Target, a NifU family protein: MPQKAGDNREILKTVLKGIEKFNDLRAPEARAQLVEFREGKILVRFSGQMCFSCGVFDYFEDLLYEIRDLGIKVEIKDFRRESEDCYLVLYKI

Starting nanobody binder, numbered sequentially along the chain: QVKLQESGGGLVQPGGSLRLSCASSVPLSKLDVVGWYRQAPGKQRELVAGISRNGVKYYADSVKGRFTISRDDAKNTVFLQMNSLTTEDTAVYYCNALDLAGLEFHDYWGQGTQVTVSS

This is the structural model for those sequences.
């Protein structure tokens, strides 16, 4: 069965749970916020002191693994610096 | 081929208000995020505020509580209401639209509008 509104709602709920777990584990140096979810695209904004570190990609992967641990196959497709203390990361299901 | 047209900039005294508009040549529903950046002389361009297609908003810490971003899908326009302006808000403000259709970041930029806060 292709994507239905109910299926998308459950996927969204799971993605938000993954973000919550990430934020609990990485506070106060990192915060992730869901910016957009549609058509299997998950756009997340990362902010905090993490953005000034050499290992920012590790934070993007930490969220990836939280979402995968909850049962959603997801990949990092792209990312970019949005500001001095802010990154946008595109995940794809 | 997304074109963005800013308006509403100008000269204002400290404590004053301005409202910036960003008109899009395409429906806002086709853009994943629309927002405002600013660049002051001698400084790097910085994100000020953004609003996603689903209405998720972002504000830089320096403008929280003073600036409000909003969108009007019928007018294909995003607004930035700027209150309690200070001289540190003086900059060129750029509208930016983000399109993720190709599973990579594609940005569109307006030409900018000058905001000058001076007594």
């Amino acid at each position: 069965m292709p994507q239905k509104a109910g299926d998308n709602r459950e996927i969204l709920k799971t993605v938000l749970k993954g973000i919550e777990k990430f934020n609990d584990l990485r506070a106060p140096e990192a915060r992730a916020q869901l910016v957009e979810f549609r058509e299997g695209k998950i756009l997340v904004r990362f902010s905090g002191q993490m953005c000034f570190s050499c290992g920012v990609f590790d934070y993007f992967e930490d969220l990836l693994y939280e979402i995968r641990d909850l049962g959603i196959k997801v990949e990092i497709k792209d990312f970019r610096r949005e500001s001095e203390d802010c990154y946008l990361v595109l995940y794809k299901i | 081929q997304v074109k963005l047209q800013e308006s509403g900039g100008g000269l204002v005294q400290p404590g004053g208000s301005l409202r910036l508009s960003c008109a899009s040549s395409v429906p806002l529903s086709k853009l994943d995020v629309v927002g405002w950046y600013r660049q002051a002389p001698g400084k790097q361009r910085e994100l000020v505020a953004g609003i996603s297609r689903n209405g998720v908003k972002y504000y830089a810490d320096s403008v929280k509580g003073r600036f409000t971003i909003s969108r009007d899908d019928a007018k294909n326009t995003v607004f930035l209401q700027m209150n309690s302006l200070t001289t540190e808000d003086t900059a060129v403000y750029y509208c930016n639209a983000l399109d993720l259709a190709g599973l990579e970041f594609h940005d569109y930029w307006g030409q900018g509008t000058q905001v000058t806060v001076s007594s």

All structures and outcomes here are computed predictions, plausible but untested by experiment.

## Variant 1: Y58F/L98I/L100W/F105Y

The bottom line on Y58F/L98I/L100W/F105Y was far poorer predicted binding than for the starting design. The binder's L100 had rested against target L43 and L90, and its F105 against a patch including L43, F79 and L88. The variant could not be placed reliably. Larger side chains may have crowded this greasy surface, but no single replacement could be blamed.

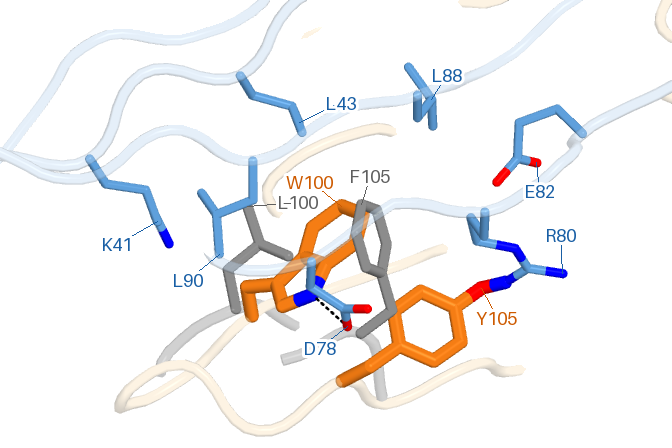
F105Y and L100W, with old side chains gray and new ones orange, near target residues in blue, including L43, L88 and L90. Throughout, dashed lines are the polar contacts of just the one model drawn; the description keeps to bonds found in a majority of the models.

## Variant 2: K30Y

Under K30Y, predicted binding was essentially unaffected. The CDR1 lysine had only grazed target R38, and tyrosine made no lasting contact, so little seemed at stake. The starting design remained the running best.

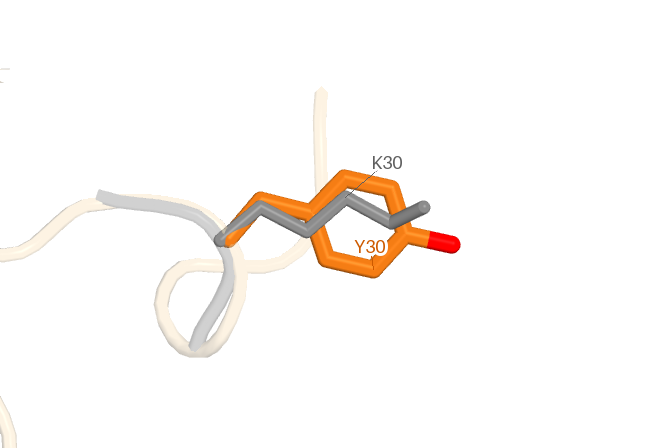
K30Y, with no target residue close enough to be drawn.

## Variant 3: V33L/N96M

With V33L/N96M, computed affinity improved, and both replacements were kept. In CDR1, residue 33 still brushed target V35 but traded a light contact with L43 for one with L88. In the framework, M96 lightly touched target E82 as well as R80. Elsewhere, binder L47 settled against target C86, and binder Y58 against target V35. The larger nonpolar side chains may have seated the binder better, though their contributions were not separated.

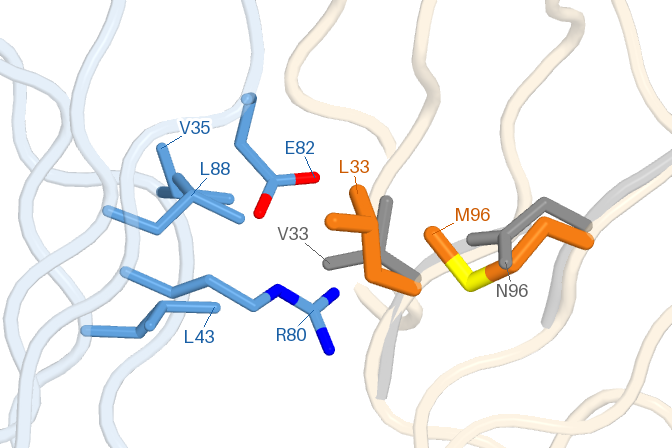
V33L and N96M near target V35, L43, R80, E82 and L88.

## Variant 4: S52L/M96N

In the S52L/M96N variant, modelled recognition of the target was far poorer than in the running best. S52 in CDR2 had hydrogen-bonded to the backbone of target V35, which a leucine side chain cannot do. No dependable complex emerged. Since the starting design had docked with N96, suspicion fell mainly on the loss of the small serine, although S52L was never tested alone.

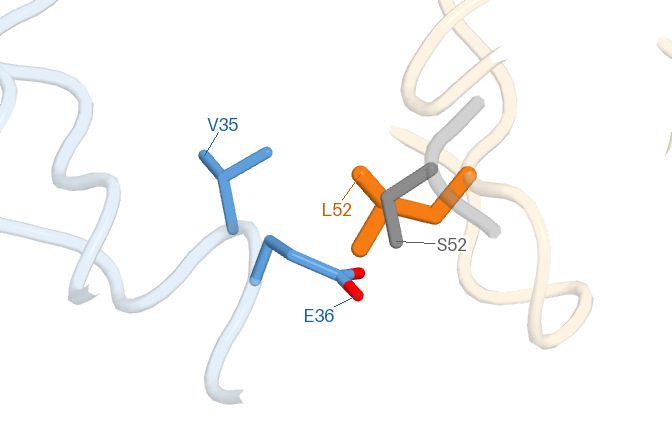
S52L beside target V35 and E36.

## Variant 5: Y58V

Y58V was predicted to help binding, and it joined the running best. The CDR2 tyrosine had lain against target V35 and R45, whereas valine kept only R45. In the framework, L47 left target C86 but formed a backbone-to-backbone hydrogen bond with target E82, which binder Y37 now also contacted. Removing the bulky ring perhaps let the framework settle closer to that target strand.

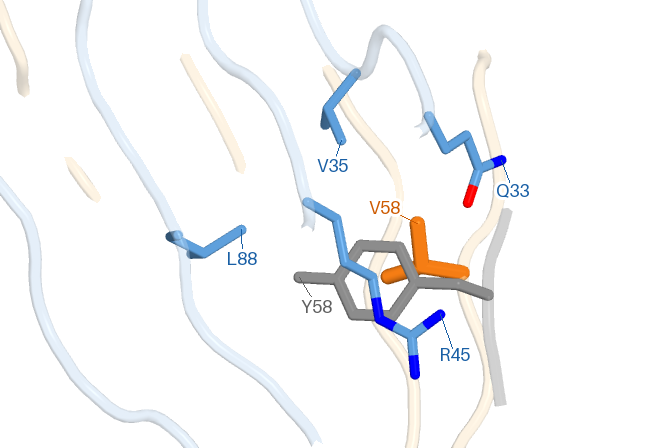
Y58V among target Q33, V35, R45 and L88.

## Variant 6: F105L

Carrying F105L, the binder formed a much weaker predicted interaction than the running best. In CDR3, leucine retained target D78, F79, R80 and L88 and even added a backbone hydrogen bond to R80, but it lost L43 and V89. Binder L47 also stopped packing against target E82. Being hydrophobic was apparently not enough, as this patch seemed to need the reach and flat face of the ring.

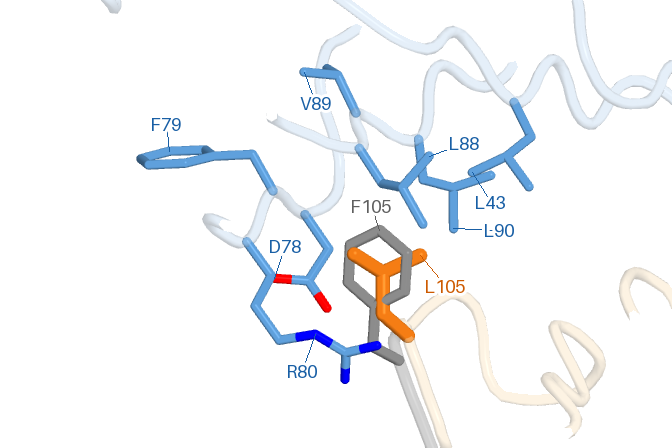
F105L with target residues including L43, F79, R80, L88 and V89.

## Variant 7: L100V/F105I

L100V/F105I came out with far poorer predicted binding and no trustworthy docking arrangement. Both original CDR3 residues had leaned on target L43, so shrinking them together may have left it poorly covered. This agreed with the cost of losing the ring in F105L, but left the share of L100V unknown.

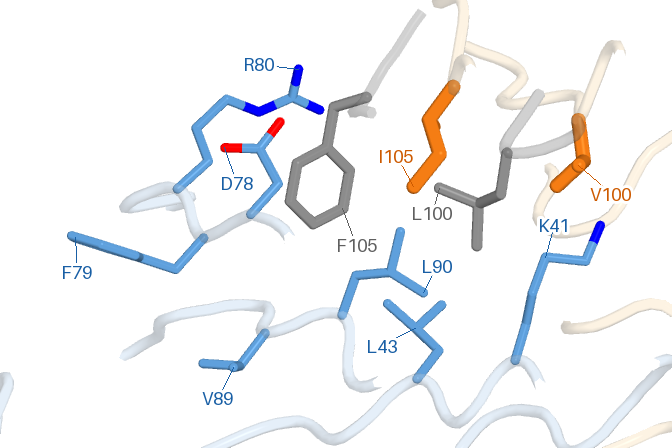
F105I and L100V laid onto the earlier design's pose, near target L43, F79 and L90.

## Variant 8: F105V/D107P

Under F105V/D107P, modelled binding was much worse, and the binder's position became uncertain. The pair removed both the aromatic ring and the salt bridge from binder D107 to target R80. Proline also restricts the backbone and could have distorted CDR3, so several causes were possible.

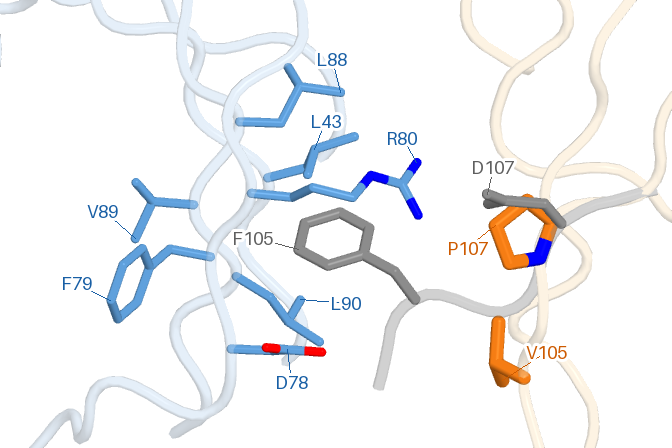
F105V and D107P laid onto the earlier design's pose, near target D78, F79 and R80.

## Variant 9: D32E

With D32E, computed affinity fell sharply. The CDR1 aspartate had formed a salt bridge with target R38. Glutamate kept it and added another to target K41, but also came near the negative charge of target E36. Repulsion or the extra length may have mattered, yet the contacts did not readily explain so large a loss.

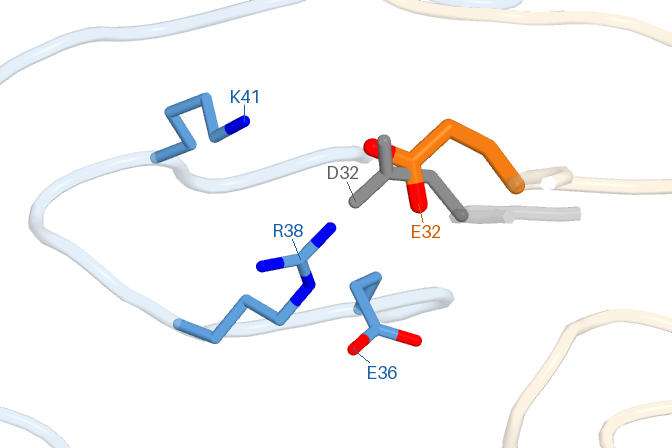
D32E near target E36, R38 and K41.

## Variant 10: D32Y

In the D32Y variant, predicted recognition was far poorer than in the running best, with no reliable placement on the target. Tyrosine removed the charge that paired with target R38 and added considerable bulk. Together with D32E, this suggested a site suited to a side chain both short and acidic.

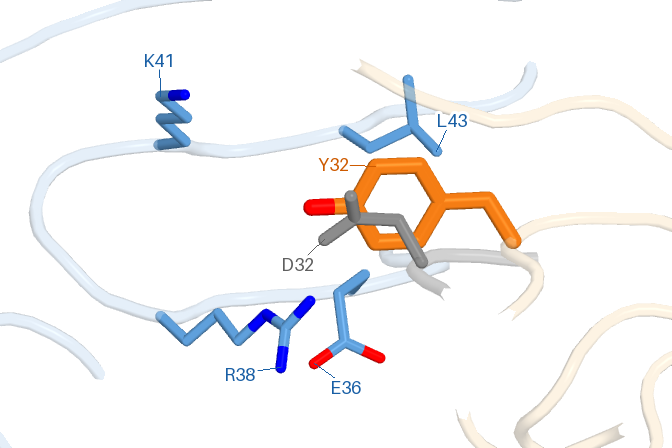
D32Y near target E36, R38, K41 and L43.

## Variant 11: D32Y/K57Q/L100V/D107Q

D32Y/K57Q/L100V/D107Q was predicted to hurt binding severely. It removed the acidic partners of target R38 and R80, shortened the leucine lying on target L43 and L90, and altered binder K57, which had a backbone hydrogen bond with target Q33. The new contacts could not be established. D32Y had been very damaging alone, so little could be learned about the other replacements.

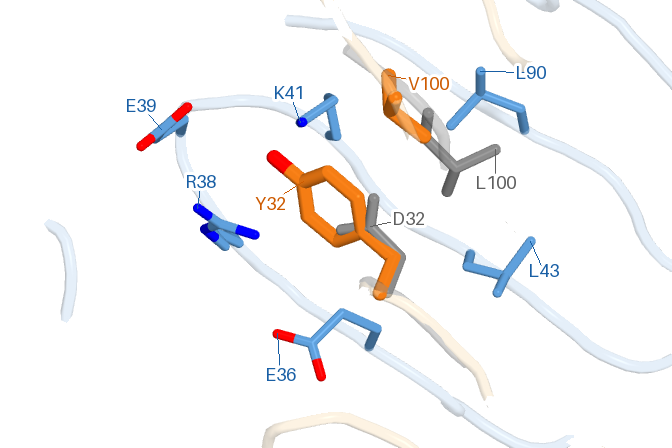
D32Y and L100V laid onto the earlier design's pose, near target R38, L43 and L90.

## Variant 12: L103F/E104R

Carrying L103F/E104R, the binder was expected to interact far more weakly than the running best. In CDR3, L103 had rested against target K41 and K92, whose long side chains offer nonpolar surface, while E104 had skimmed target D78 and L90. Without a credible complex, added bulk and reversed charge could not be told apart as causes.

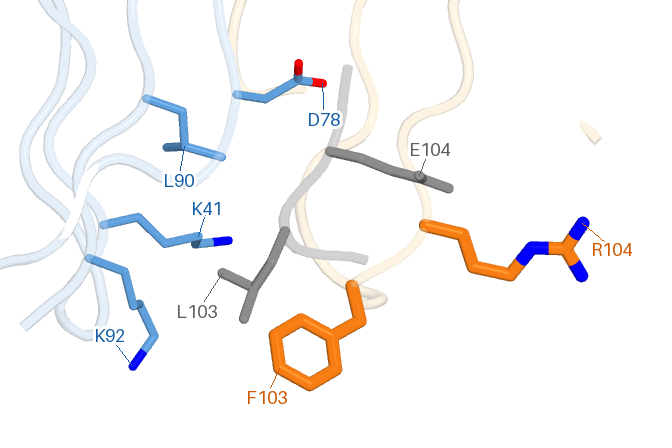
L103F and E104R laid onto the earlier design's pose, near target K41, D78, L90 and K92.

## Variant 13: N54R

The upshot of N54R was improved predicted binding, and it was carried forward. This CDR2 residue lay against target E36 and made a backbone hydrogen bond with it both before and after, so the contacts alone did not explain the gain. A positive charge near that glutamate may have added attraction, although no salt bridge appeared.

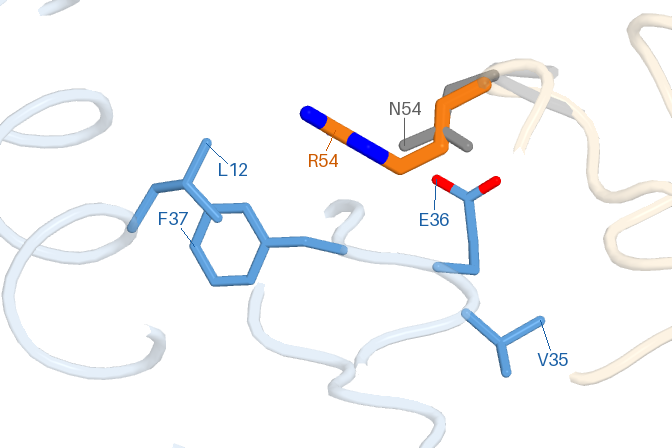
N54R with target L12, V35, E36 and F37.

## Variant 14: R53S

Under R53S, modelled binding was about the same, and the running best stood. The CDR2 arginine had formed a salt bridge with target E36 while sitting close to the like-charged target R38. Serine hydrogen-bonded to E36 instead, and binder D32 gained a salt bridge to target K41. Lost attraction and relieved repulsion may have roughly cancelled.

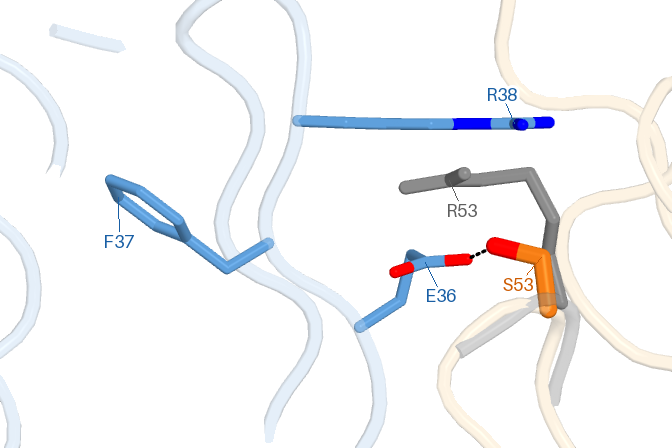
R53S beside target E36, F37 and R38.

## Variant 15: E104R

With E104R alone, predicted affinity worsened greatly. Either side chain only grazed target D78 and L90, but contacts disappeared elsewhere: binder R53 and F105 lost packing against target E36 and V89, respectively, and binder K57 lost its backbone hydrogen bond to target Q33. Reversing a charge near a target surface rich in lysine and arginine may have shifted the whole binder.

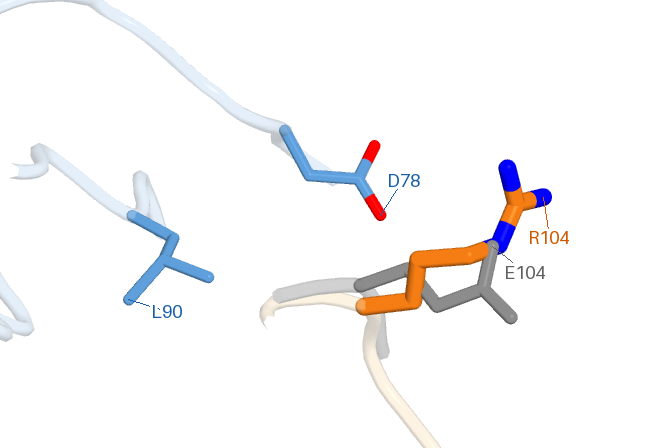
E104R near target D78 and L90.

## Variant 16: R53V

In the R53V variant, computed recognition roughly equalled that of the running best, which was retained. Valine gave up the salt bridge to target E36 but preserved the backbone hydrogen bond, as serine had. That bond, which needs no particular side chain, may explain why such different residues were tolerated.

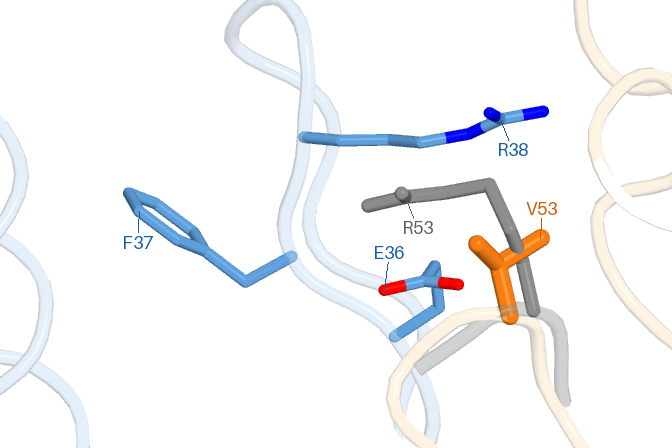
R53V beside target E36, F37 and R38.

## Variant 17: L33F/R53S/L98I/L103V

L33F/R53S/L98I/L103V was predicted to help binding, and this variant became the running best. Binder F33 pressed against target V35, which leucine had only brushed, and S53 hydrogen-bonded to target E36. Binder I98 remained peripheral, while V103 exchanged target K41 for K77 and kept K92.

Backbone hydrogen bonds shifted too: binder L100 gained one to target K41, while binder R54 and F105 lost theirs. Fuller packing on V35 was a plausible source of the gain, but only R53S had been tried alone, with little effect, so the credit belonged to the set.

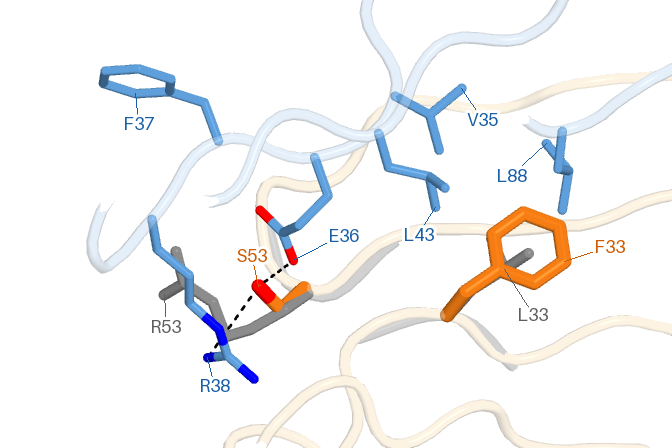
R53S and L33F with target residues including V35, E36 and R38.

## Variant 18: S53N

Carrying S53N, the binder formed a predicted interaction that about matched the running best, and the replacement was not kept. Asparagine lost serine's side-chain hydrogen bond to target E36, held the backbone one and leaned on target R38. Position 53 again appeared permissive.

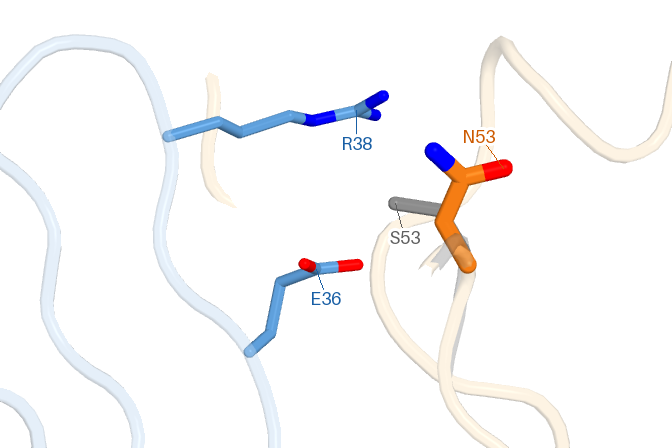
S53N near target E36 and R38.

## Variant 19: L31G

The bottom line on L31G was far poorer predicted binding. The CDR1 leucine had scarcely touched target R38, and glycine made no stable contact. However, the backbone hydrogen bond to R38 moved from binder S29 to K30, and binder V103 lost target K77 and K92. Leucine probably supported the shape of the binding loops in a way that flexible glycine could not.

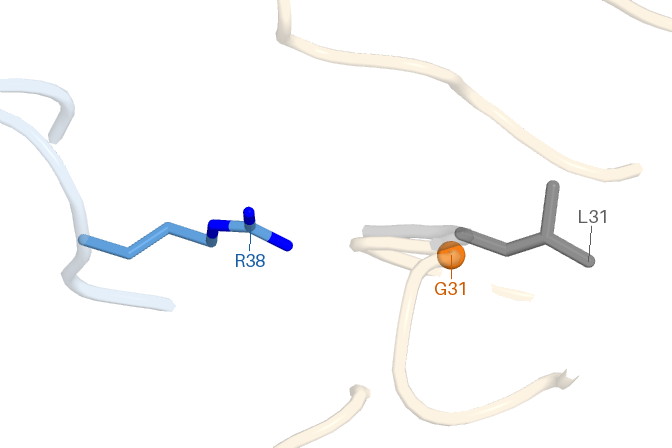
L31G near target R38.

## The final design and what this target wants

Variant 17 was the best overall, with a confidently modelled interface and far better predicted binding than the start. It carried V33F/R53S/N54R/Y58V/N96M/L98I/L103V.

Final sequence: QVKLQESGGGLVQPGGSLRLSCASSVPLSKLDFVGWYRQAPGKQRELVAGISSRGVKVYADSVKGRFTISRDDAKNTVFLQMNSLTTEDTAVYYCMAIDLAGVEFHDYWGQGTQVTVSS

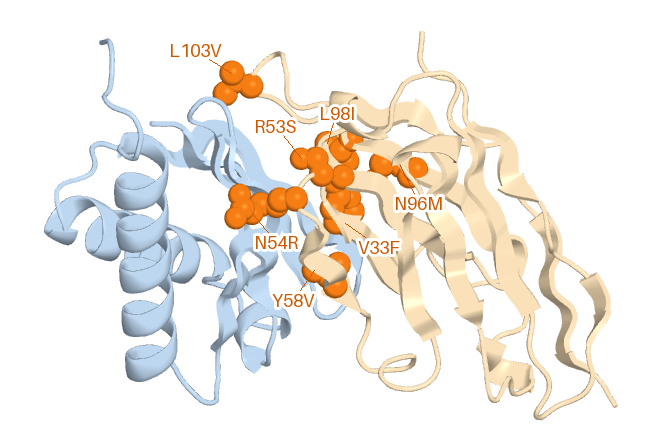
The final complex, with the target pale blue, the binder pale orange and side chains that differ from the start as orange spheres.

The predictions favored a binder that covered the nonpolar face of the target's strands, with phenylalanine at 105 over target L43, F79, L88 and L90, and leucine at 100 alongside. Larger nonpolar residues at binder 33, facing target V35, and at 96 featured in the gains, though only in combinations. Valine was preferred to tyrosine at binder 58, next to target R45.

Around that core, the favored designs paired a short acidic D32 with target R38 and D107 with target R80. They kept a small hydrogen-bonding S52 on the backbone of target V35, placed arginine at 54 near target E36, and rested framework Y37 and L47 on target E82. Binder positions 30 and 53 tolerated the replacements tried.

The predictions argued against removing the ring at binder 105, enlarging residue 32, putting arginine at 104 or glycine at 31, and probably against bulk at 52. Positions 31 and 104 hardly touched the target, so a lack of contacts did not make a residue safe to replace.